Target, the thiamine biosynthesis protein ThiS from Pseudomonadota: MANVVCAQRLGDVGPLEPATYRGETVRDVLDAAAVDYPRLKNYVLDDQGRVRKHVAIFVGGSMQPRETVLDTVLGDADDLYIMQALSGG

Starting binder, a 90-residue minibinder: DDEEEEEMIKEGIEFFKDALEELVELARRKHFSDKKRRIIERLIRIARRLLRSLRRYRSFGGINAARAKKILLDLAILLDAIDRLIDESQ

Modelled complex:
């Protein structure tokens, strides 16, 4: 069980208030949240299913490497915080 | 471990450098009241100081890694606050 919350910039594609989803890994929780927020995965992941360069994911308040975060095993009451930077020009 | 932490910190520095540059540019193009603009500019200055401080804590392991992780979280909170202020009506 993890709370998922998105930063303001993702407010039309993910939850701005903590929303609880089931899952063993970050990937599983994102998949569960995508049922409620069908555009979320497109904003977070590229066409190869990798976390986009301009996306950051924090697990339990700690920023995780994009290369490995999806396979991070979640402990009880871990929070996922997802934020996006705008890409430049 | 220590190499993984250092790489995450480097990734965080690049992410927040890019994010802050985008917010600065967005703030330049949008019209605000004088009071709101002063608040946004103050927060941007704080974010710049945090990012500079983060670069000083970029090292292998130990106490520097823990401080860097806290600064990364502080930056995430601060930049989201700036973004909310830019996005607010009026």
């Amino acid at each position: 069980m993890a709370n998922v919350v998105c930063a303001q910039r993702l407010g039309d594609v993910g939850p701005l208030e903590p929303a609880t989803y089931r899952g063993e890994t970050v990937r599983d929780v994102l998949d569960a949240a995508a049922v409620d927020y069908p555009r979320l995965k497109n904003y977070v992941l590229d066409d190869q299913g990798r976390v986009r360069k301009h996306v950051a994911i924090f697990v339990g308040g700690s920023m995780q490497p994009r290369e490995t975060v999806l396979d991070t095993v979640l402990g009880d009451a871990d929070d996922l915080y997802i934020m996006q930077a705008l890409s430049g020009g | 471990d220590d190499e993984e932490e250092e790489e995450m910190i480097k990734e965080g520095i690049e992410f927040f450098k890019d994010a802050l540059e985008e917010l600065v540019e967005l703030a330049r193009r949008k019209h605000f009241s004088d009071k709101k603009r002063r608040i946004i500019e103050r927060l941007i200055r704080i974010a710049r100081r945090l990012l500079r401080s983060l670069r000083r804590y970029r090292s292998f392991g130990g106490i520097n890694a823990a401080r860097a992780k806290k600064i990364l979280l502080d930056l995430a909170i601060l930049l989201d606050a700036i973004d909310r202020l830019i996005d607010e009506s009026q």

The site on ThiS comprised strand residues, including Ala56, Phe58, Tyr81 and Met83, and loops at Ala7 to Arg9, His54, Gly61 to Thr68 and Ala85 to Gly88. The binder met it with helices 1 and 3. All structures and binding effects described here were computational predictions, not measurements. Each mutant was made from, and compared with, the best design up to that point, called the parent.

## Mutant 1: E11D + L73E

In helix 1, binder Glu11 lay against target Pro65 and Arg66, forming a salt bridge with Arg66 and a hydrogen bond to its backbone. In helix 3, binder Leu73 rested on target Phe58 and Gly61. Under E11D + L73E, predicted binding was much worse. Asp11 only grazed target Arg66, and Glu73 kept Gly61 but lost Phe58. Aspartate was probably too short and glutamate poorly suited to an aromatic surface, though the two effects were not separated.

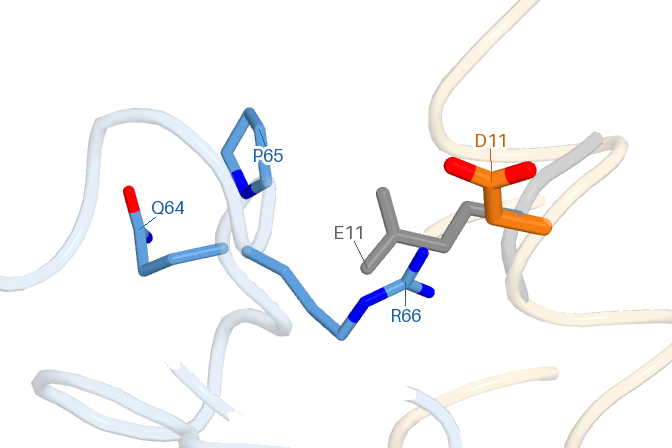
E11D near target Gln64, Pro65 and Arg66, with the old side chain in gray, the new one in orange and target residues in blue. Only one of the repeated predictions is pictured each time, with dashes for its possible hydrogen bonds; the text goes by what most predictions agree on, which may be fewer bonds.

## Mutant 2: F16H

Binder Phe16, in helix 1, contacted target Phe58 and Met83. Following F16H, computed affinity fell sharply relative to the parent. The mutant could not be placed reliably on the target, so its contacts were unknown. A smaller, more polar ring was presumably a poor match for this hydrophobic patch.

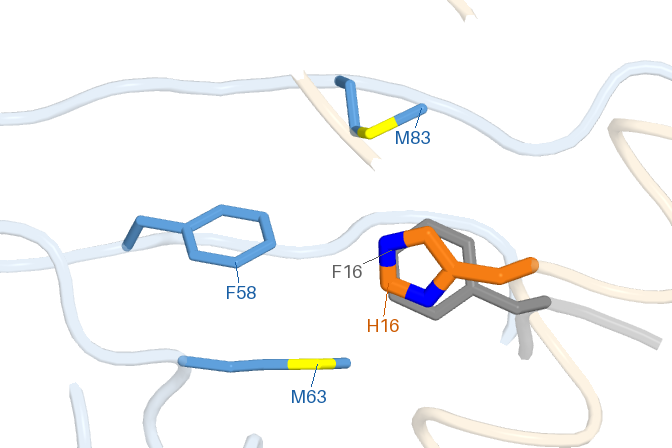
F16H with target Phe58, Met63 and Met83.

## Mutant 3: E4K

Binder Glu4, near the start of helix 1, had no persistent contact with the target. E4K left the predicted interaction essentially unchanged. Lys4 made no lasting contact either, which probably explained why the charge reversal was tolerated.

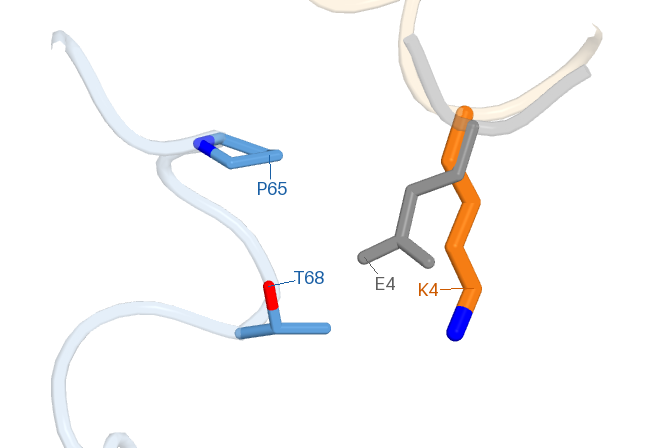
E4K with target Pro65 and Thr68.

## Mutant 4: L73W

Binder Leu73 sat against target Phe58 and Gly61. With L73W, modelled binding improved. Trp73 kept both contacts and also reached target Tyr81, suggesting that the broad indole ring covered an aromatic surface that leucine only partly filled. This mutant became the parent.

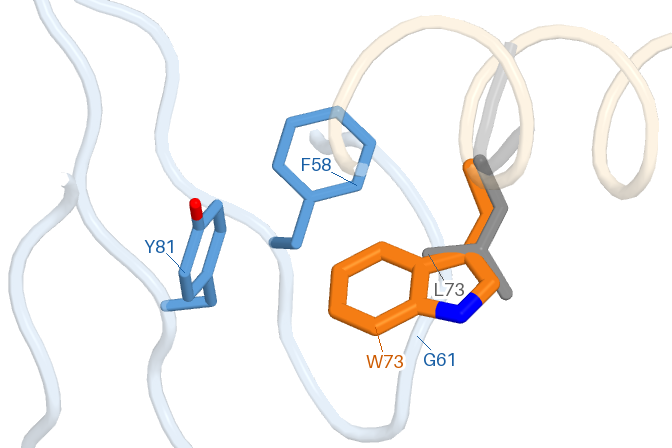
L73W with target Phe58, Gly61 and Tyr81.

## Mutant 5: F16W + D18H + E22W

Along helix 1 of the binder, Phe16 contacted target Phe58 and Met83, and Asp18 brushed target His54 and Leu86. Binder Glu22 paired with target Arg9, touched Leu86 and hydrogen-bonded to the Ser87 backbone. Expected affinity dropped steeply after these mutations.

Trp16 added target Ala56, His18 remained marginal, and Trp22 spread over target Arg9 and Leu86 to Gly88 without the former polar bonds. Binder Glu11 lost its backbone hydrogen bond to target Arg66. The bulky rings may have displaced helix 1, offsetting the added packing.

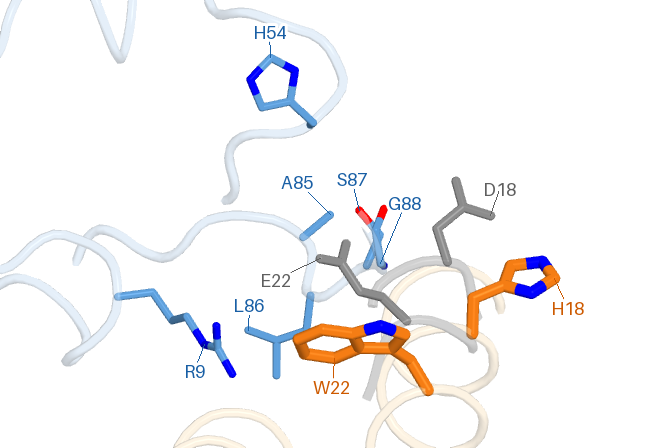
E22W and D18H with target Arg9, His54 and Ala85 to Gly88.

## Mutant 6: E11K + L23M

Binder Glu11 held target Arg66 through both charge and a backbone hydrogen bond, while binder Leu23, further along helix 1, hardly reached target Arg9. E11K + L23M weakened the predicted interaction. Lys11 abandoned Arg66 for a salt bridge with target Glu67, and Met23 met target Leu86. Binder Ala19 and Leu72 lost contact with target Ala85 and Met63, respectively. The new ion pair may have been a poor substitute for the hold on Arg66, but neither mutation was tested alone.

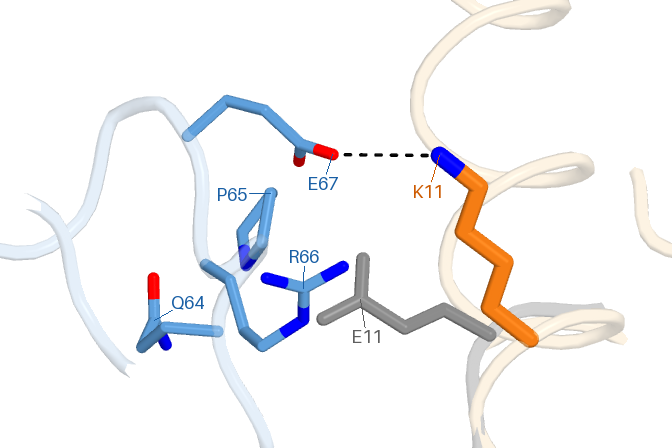
E11K with target Gln64, Pro65, Arg66 and Glu67.

## Mutant 7: F15W + F16Y + D18E

Binder Phe15, in helix 1, nestled among target His54 to Ala56, Met63 and Met83 to Ala85. Binder Phe16 covered target Phe58 and Met83, and binder Asp18 skimmed target His54 and Leu86. Under these mutations, computed binding was far poorer.

Trp15 retained only target Ala85 and Tyr16 only Met83, while Glu18 hydrogen-bonded to target Ser87. The larger aromatic side chains probably did not fit where the phenylalanines had, and the new polar contact did not appear to compensate.

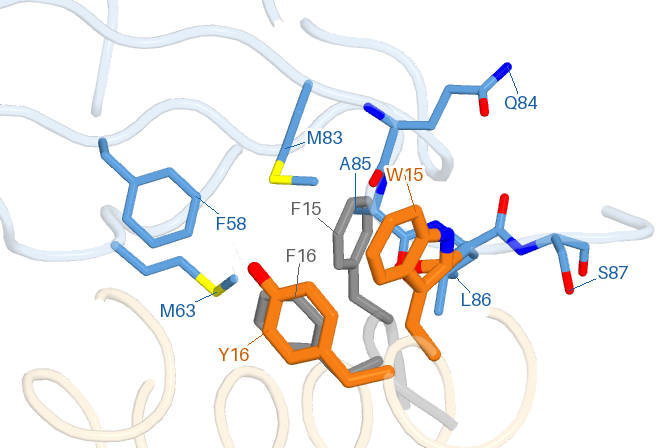
F15W and F16Y with target Phe58, Met63 and Met83 to Ser87.

## Mutant 8: M8V + F16V

Binder Met8, in helix 1, lay along target Met63, Gln64 and Pro65, and binder Phe16 against target Phe58 and Met83. Predicted affinity decreased greatly following M8V + F16V. Val8 reached only Pro65, and Val16 had no stable partner on the target. Hydrophobicity alone seemed insufficient, since the short, branched valines could not span the same distances. Valine's low helix propensity may also have contributed.

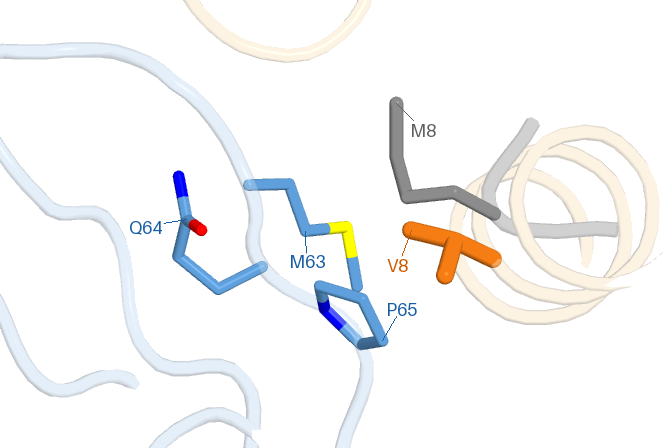
M8V with target Met63, Gln64 and Pro65.

## Mutant 9: F15M

The ring of binder Phe15 touched target His54 to Ala56, Met63 and Met83 to Ala85. F15M weakened the modelled interaction. Met15 kept only target His54, Ala56 and Ala85, and binder Glu11 lost its hydrogen bond to the target Arg66 backbone. A narrow, flexible chain probably filled this hollow less completely than a phenyl ring.

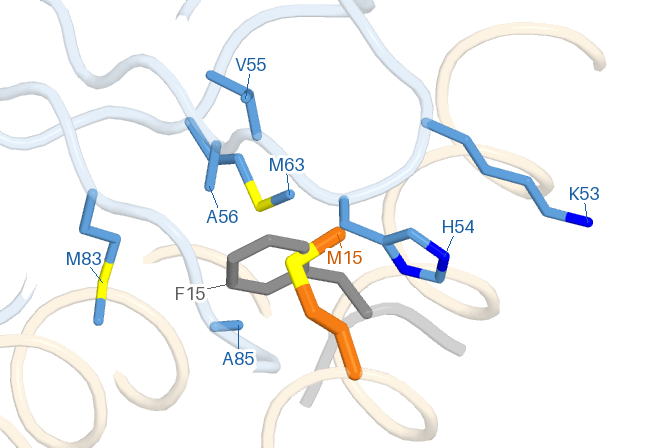
F15M with target Lys53 to Ala56, Met63, Met83 and Ala85.

## Mutant 10: L72Q

Binder Leu72, in helix 3, leaned on target Met63. Under L72Q, predicted binding was about the same. Gln72 preserved that contact, while binder Phe16 exchanged target Met83 for Met63. The position apparently did not require a strictly hydrophobic residue. The mutation was not retained.

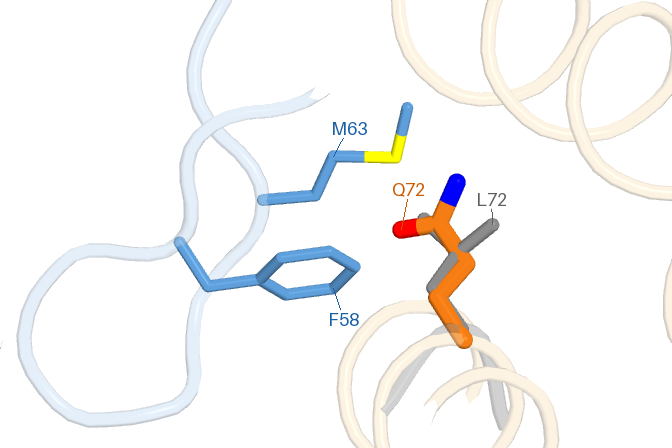
L72Q with target Phe58 and Met63.

## Mutant 11: E11Q + D80N

Binder Glu11 formed its salt bridge and backbone hydrogen bond with target Arg66. In helix 3, binder Asp80 touched target Ala7 and hydrogen-bonded to Tyr81 and the Gln8 backbone. Following E11Q + D80N, computed affinity rose above that of the parent.

Gln11 gave up the salt bridge but kept the backbone bond and added a hydrogen bond to target Glu67. Asn80 reproduced the contacts of aspartate, and binder Asp83 and Asp87 made new contacts with target Gln8. Neutral amides may have preserved the hydrogen bonding at a lower desolvation cost, while also removing a negative charge near Glu67. Their separate contributions were unknown, and both were carried forward.

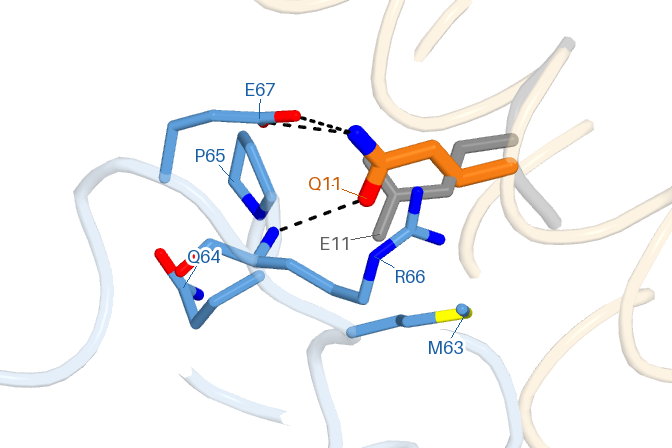
E11Q with target Met63 to Glu67.

## Mutant 12: A19L + E22N + L26E

In helix 1 of this parent, Ala19 touched target Ala85, Glu22 touched target Leu86, and Leu26 made only glancing contact with target Arg9. A19L + E22N + L26E strengthened the predicted interaction.

Leu19 reached target Arg9 as well as Ala85. Asn22 hydrogen-bonded to the target Ala85 backbone and lay against Ser87, and Glu26 formed a salt bridge with Arg9. Together they probably secured this end of the helix to the target loops, although no single mutation could be credited. This mutant became the parent.

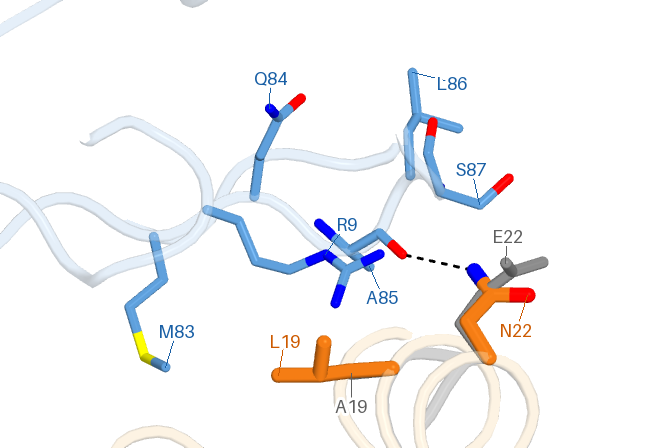
E22N and A19L with target Arg9 and Met83 to Ser87.

## Mutant 13: D87A

Binder Asp87, near the end of helix 3, hydrogen-bonded to target Gln8. With D87A, expected binding was largely unaffected. Ala87 scarcely reached Gln8, and binder Asp83 no longer packed against target Arg9. The lost hydrogen bond probably contributed little at the edge of the interface, where water could replace it. The parent was kept.

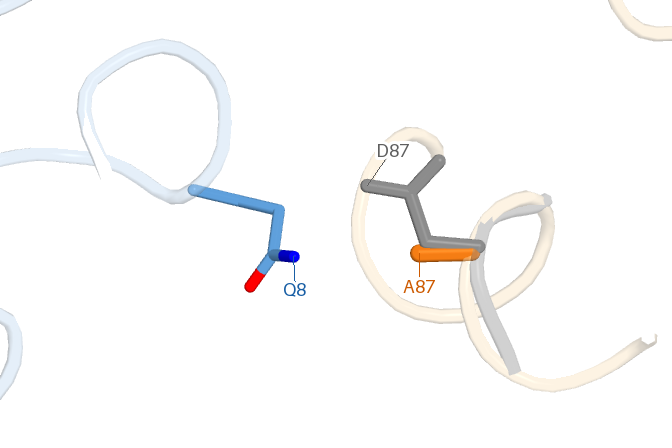
D87A with target Gln8.

## Mutant 14: E4R + L19A + L23S

Binder Glu4 now touched target Pro65 and hydrogen-bonded to Thr68. Binder Leu19 contacted target Arg9 and Ala85, and binder Leu23 lay just within reach of Arg9. Modelled affinity was roughly maintained following these mutations.

Arg4 kept only target Pro65. Ala19 still touched target Ala85, and both its backbone and Ser23 hydrogen-bonded to target Arg9, which lost its salt bridge with binder Glu26. One way of engaging Arg9 seemed to have replaced another. None of these mutations was carried forward.

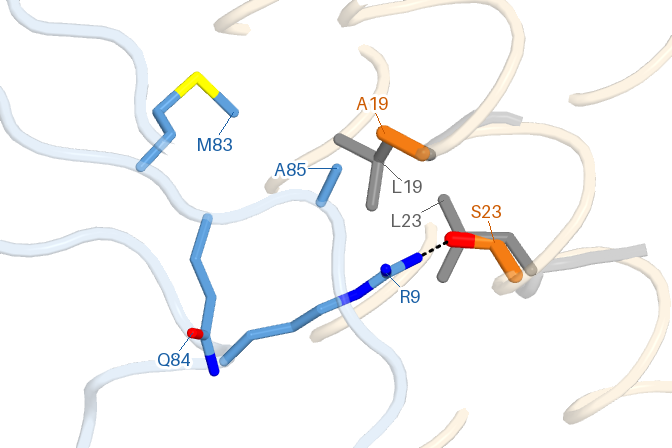
L19A and L23S with target Arg9 and Met83 to Ala85.

## Mutant 15: F15L + F16Q + N80D

Binder Phe15 contacted target His54 to Ala56 and Met83 to Ala85, and binder Phe16 contacted target Phe58 and Met83. Binder Asn80 touched target Ala7 and hydrogen-bonded to Tyr81 and the Gln8 backbone. The combination weakened the computed interaction.

Leu15 kept its partners except target Gln84, Gln16 only skirted the hydrophobic patch, and Asp80 lost the bond to target Tyr81. Binder Gln11 shifted its hydrogen bond from the backbone of target Arg66 to the side chain. Reduced packing at position 16 was a plausible cause, but was not isolated.

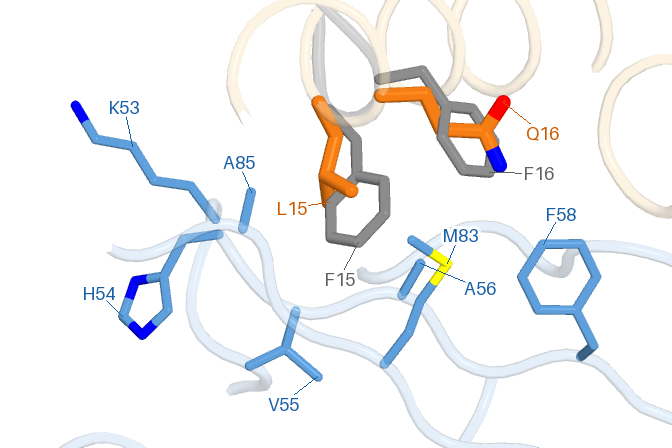
F15L and F16Q with target Lys53 to Ala56, Phe58, Met83 and Ala85.

## Mutant 16: G12V + D18K + D83R

In helix 1, binder Gly12 and Asp18 lightly touched target Met63 and Ala85, respectively. In helix 3, binder Asp83 lay against target Gln8 and formed a salt bridge with Arg9. Under these mutations, predicted binding was much worse, and no dependable model of the complex emerged. Arg83 might have repelled target Arg9, and Val12 might have crowded target Met63, but there were no reliable contacts to support either explanation.

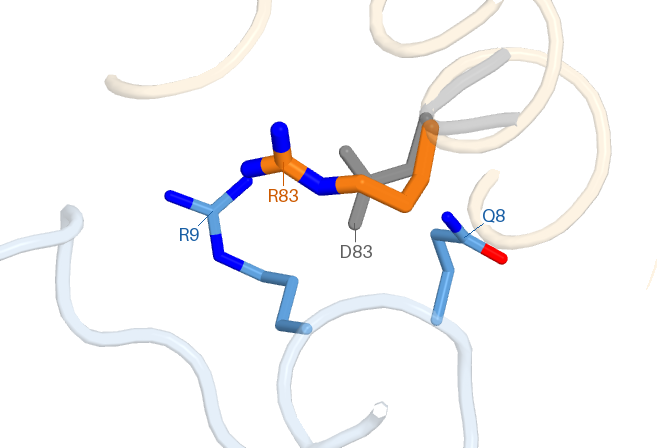
D83R with target Gln8 and Arg9, with the mutant superimposed on the parent's pose.

## Mutant 17: D34P

Binder Asp34, in helix 2, made no sustained contact with the target. Following D34P, predicted affinity stayed near that of the parent. Pro34 also lay away from the interface, and any local effect on the backbone apparently did not reach the binding face. The mutation was not retained.

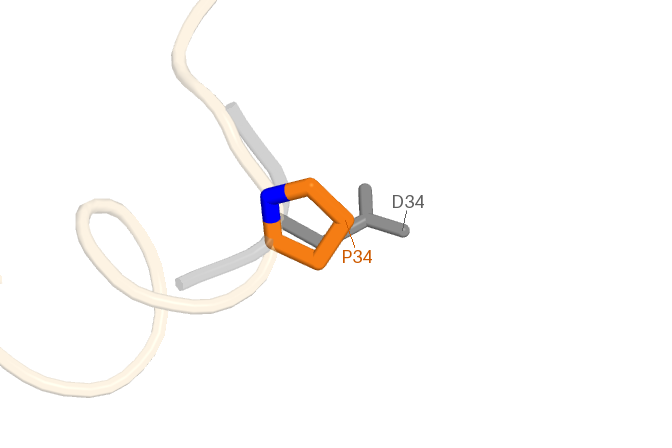
D34P, with no target residue close enough to be shown.

## Final design

The best design overall was mutant 12, which carried E11Q + A19L + E22N + L26E + L73W + D80N. Its interface was modelled with confidence, and it was predicted to bind far better than the starting binder.

Final sequence: DDEEEEEMIKQGIEFFKDLLENLVEEARRKHFSDKKRRIIERLIRIARRLLRSLRRYRSFGGINAARAKKILWDLAILLNAIDRLIDESQ

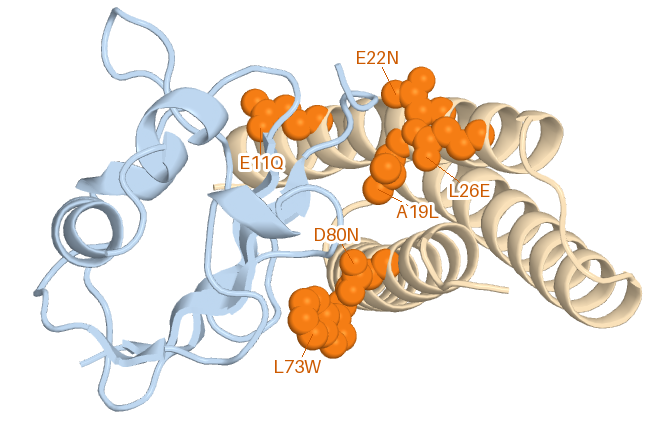
The final complex, with the target in pale blue, the binder in pale orange and side chains that differ from the start as orange spheres.

The predictions favored a hydrophobic center with closely fitted side chains. Binder Phe15 occupied the hollow around target Ala56 and Ala85, and binder Phe16 covered target Phe58 and Met83. Every mutant that replaced either phenylalanine had poorer predicted binding, although only F15M and F16H were tested alone. Binder position 73 benefited from a large aromatic ring spanning target Phe58, Gly61 and Tyr81, and the long Met8 side chain suited the target loop from Met63 to Pro65.

Around this center, the predictions favored polar residues matched to the target loops. These were glutamine at binder position 11 for the Arg66 backbone and Glu67, asparagine at 22 for the Ala85 backbone, and asparagine at 80 for Tyr81 and the Gln8 backbone. Target Arg9 was engaged by binder Leu19, Glu26 and Asp83, though a mutant with Ala19 and Ser23 did about as well. Binder positions 4, 34, 72 and 87 tolerated the substitutions tried.

The predictions argued against smaller, bulkier or more polar residues at binder positions 15 and 16, and against losing the hydrogen bond from position 11 to the target Arg66 backbone. Less certainly, since these came only in combinations, they disfavored a negative charge beside target Phe58 and a positive one facing target Arg9.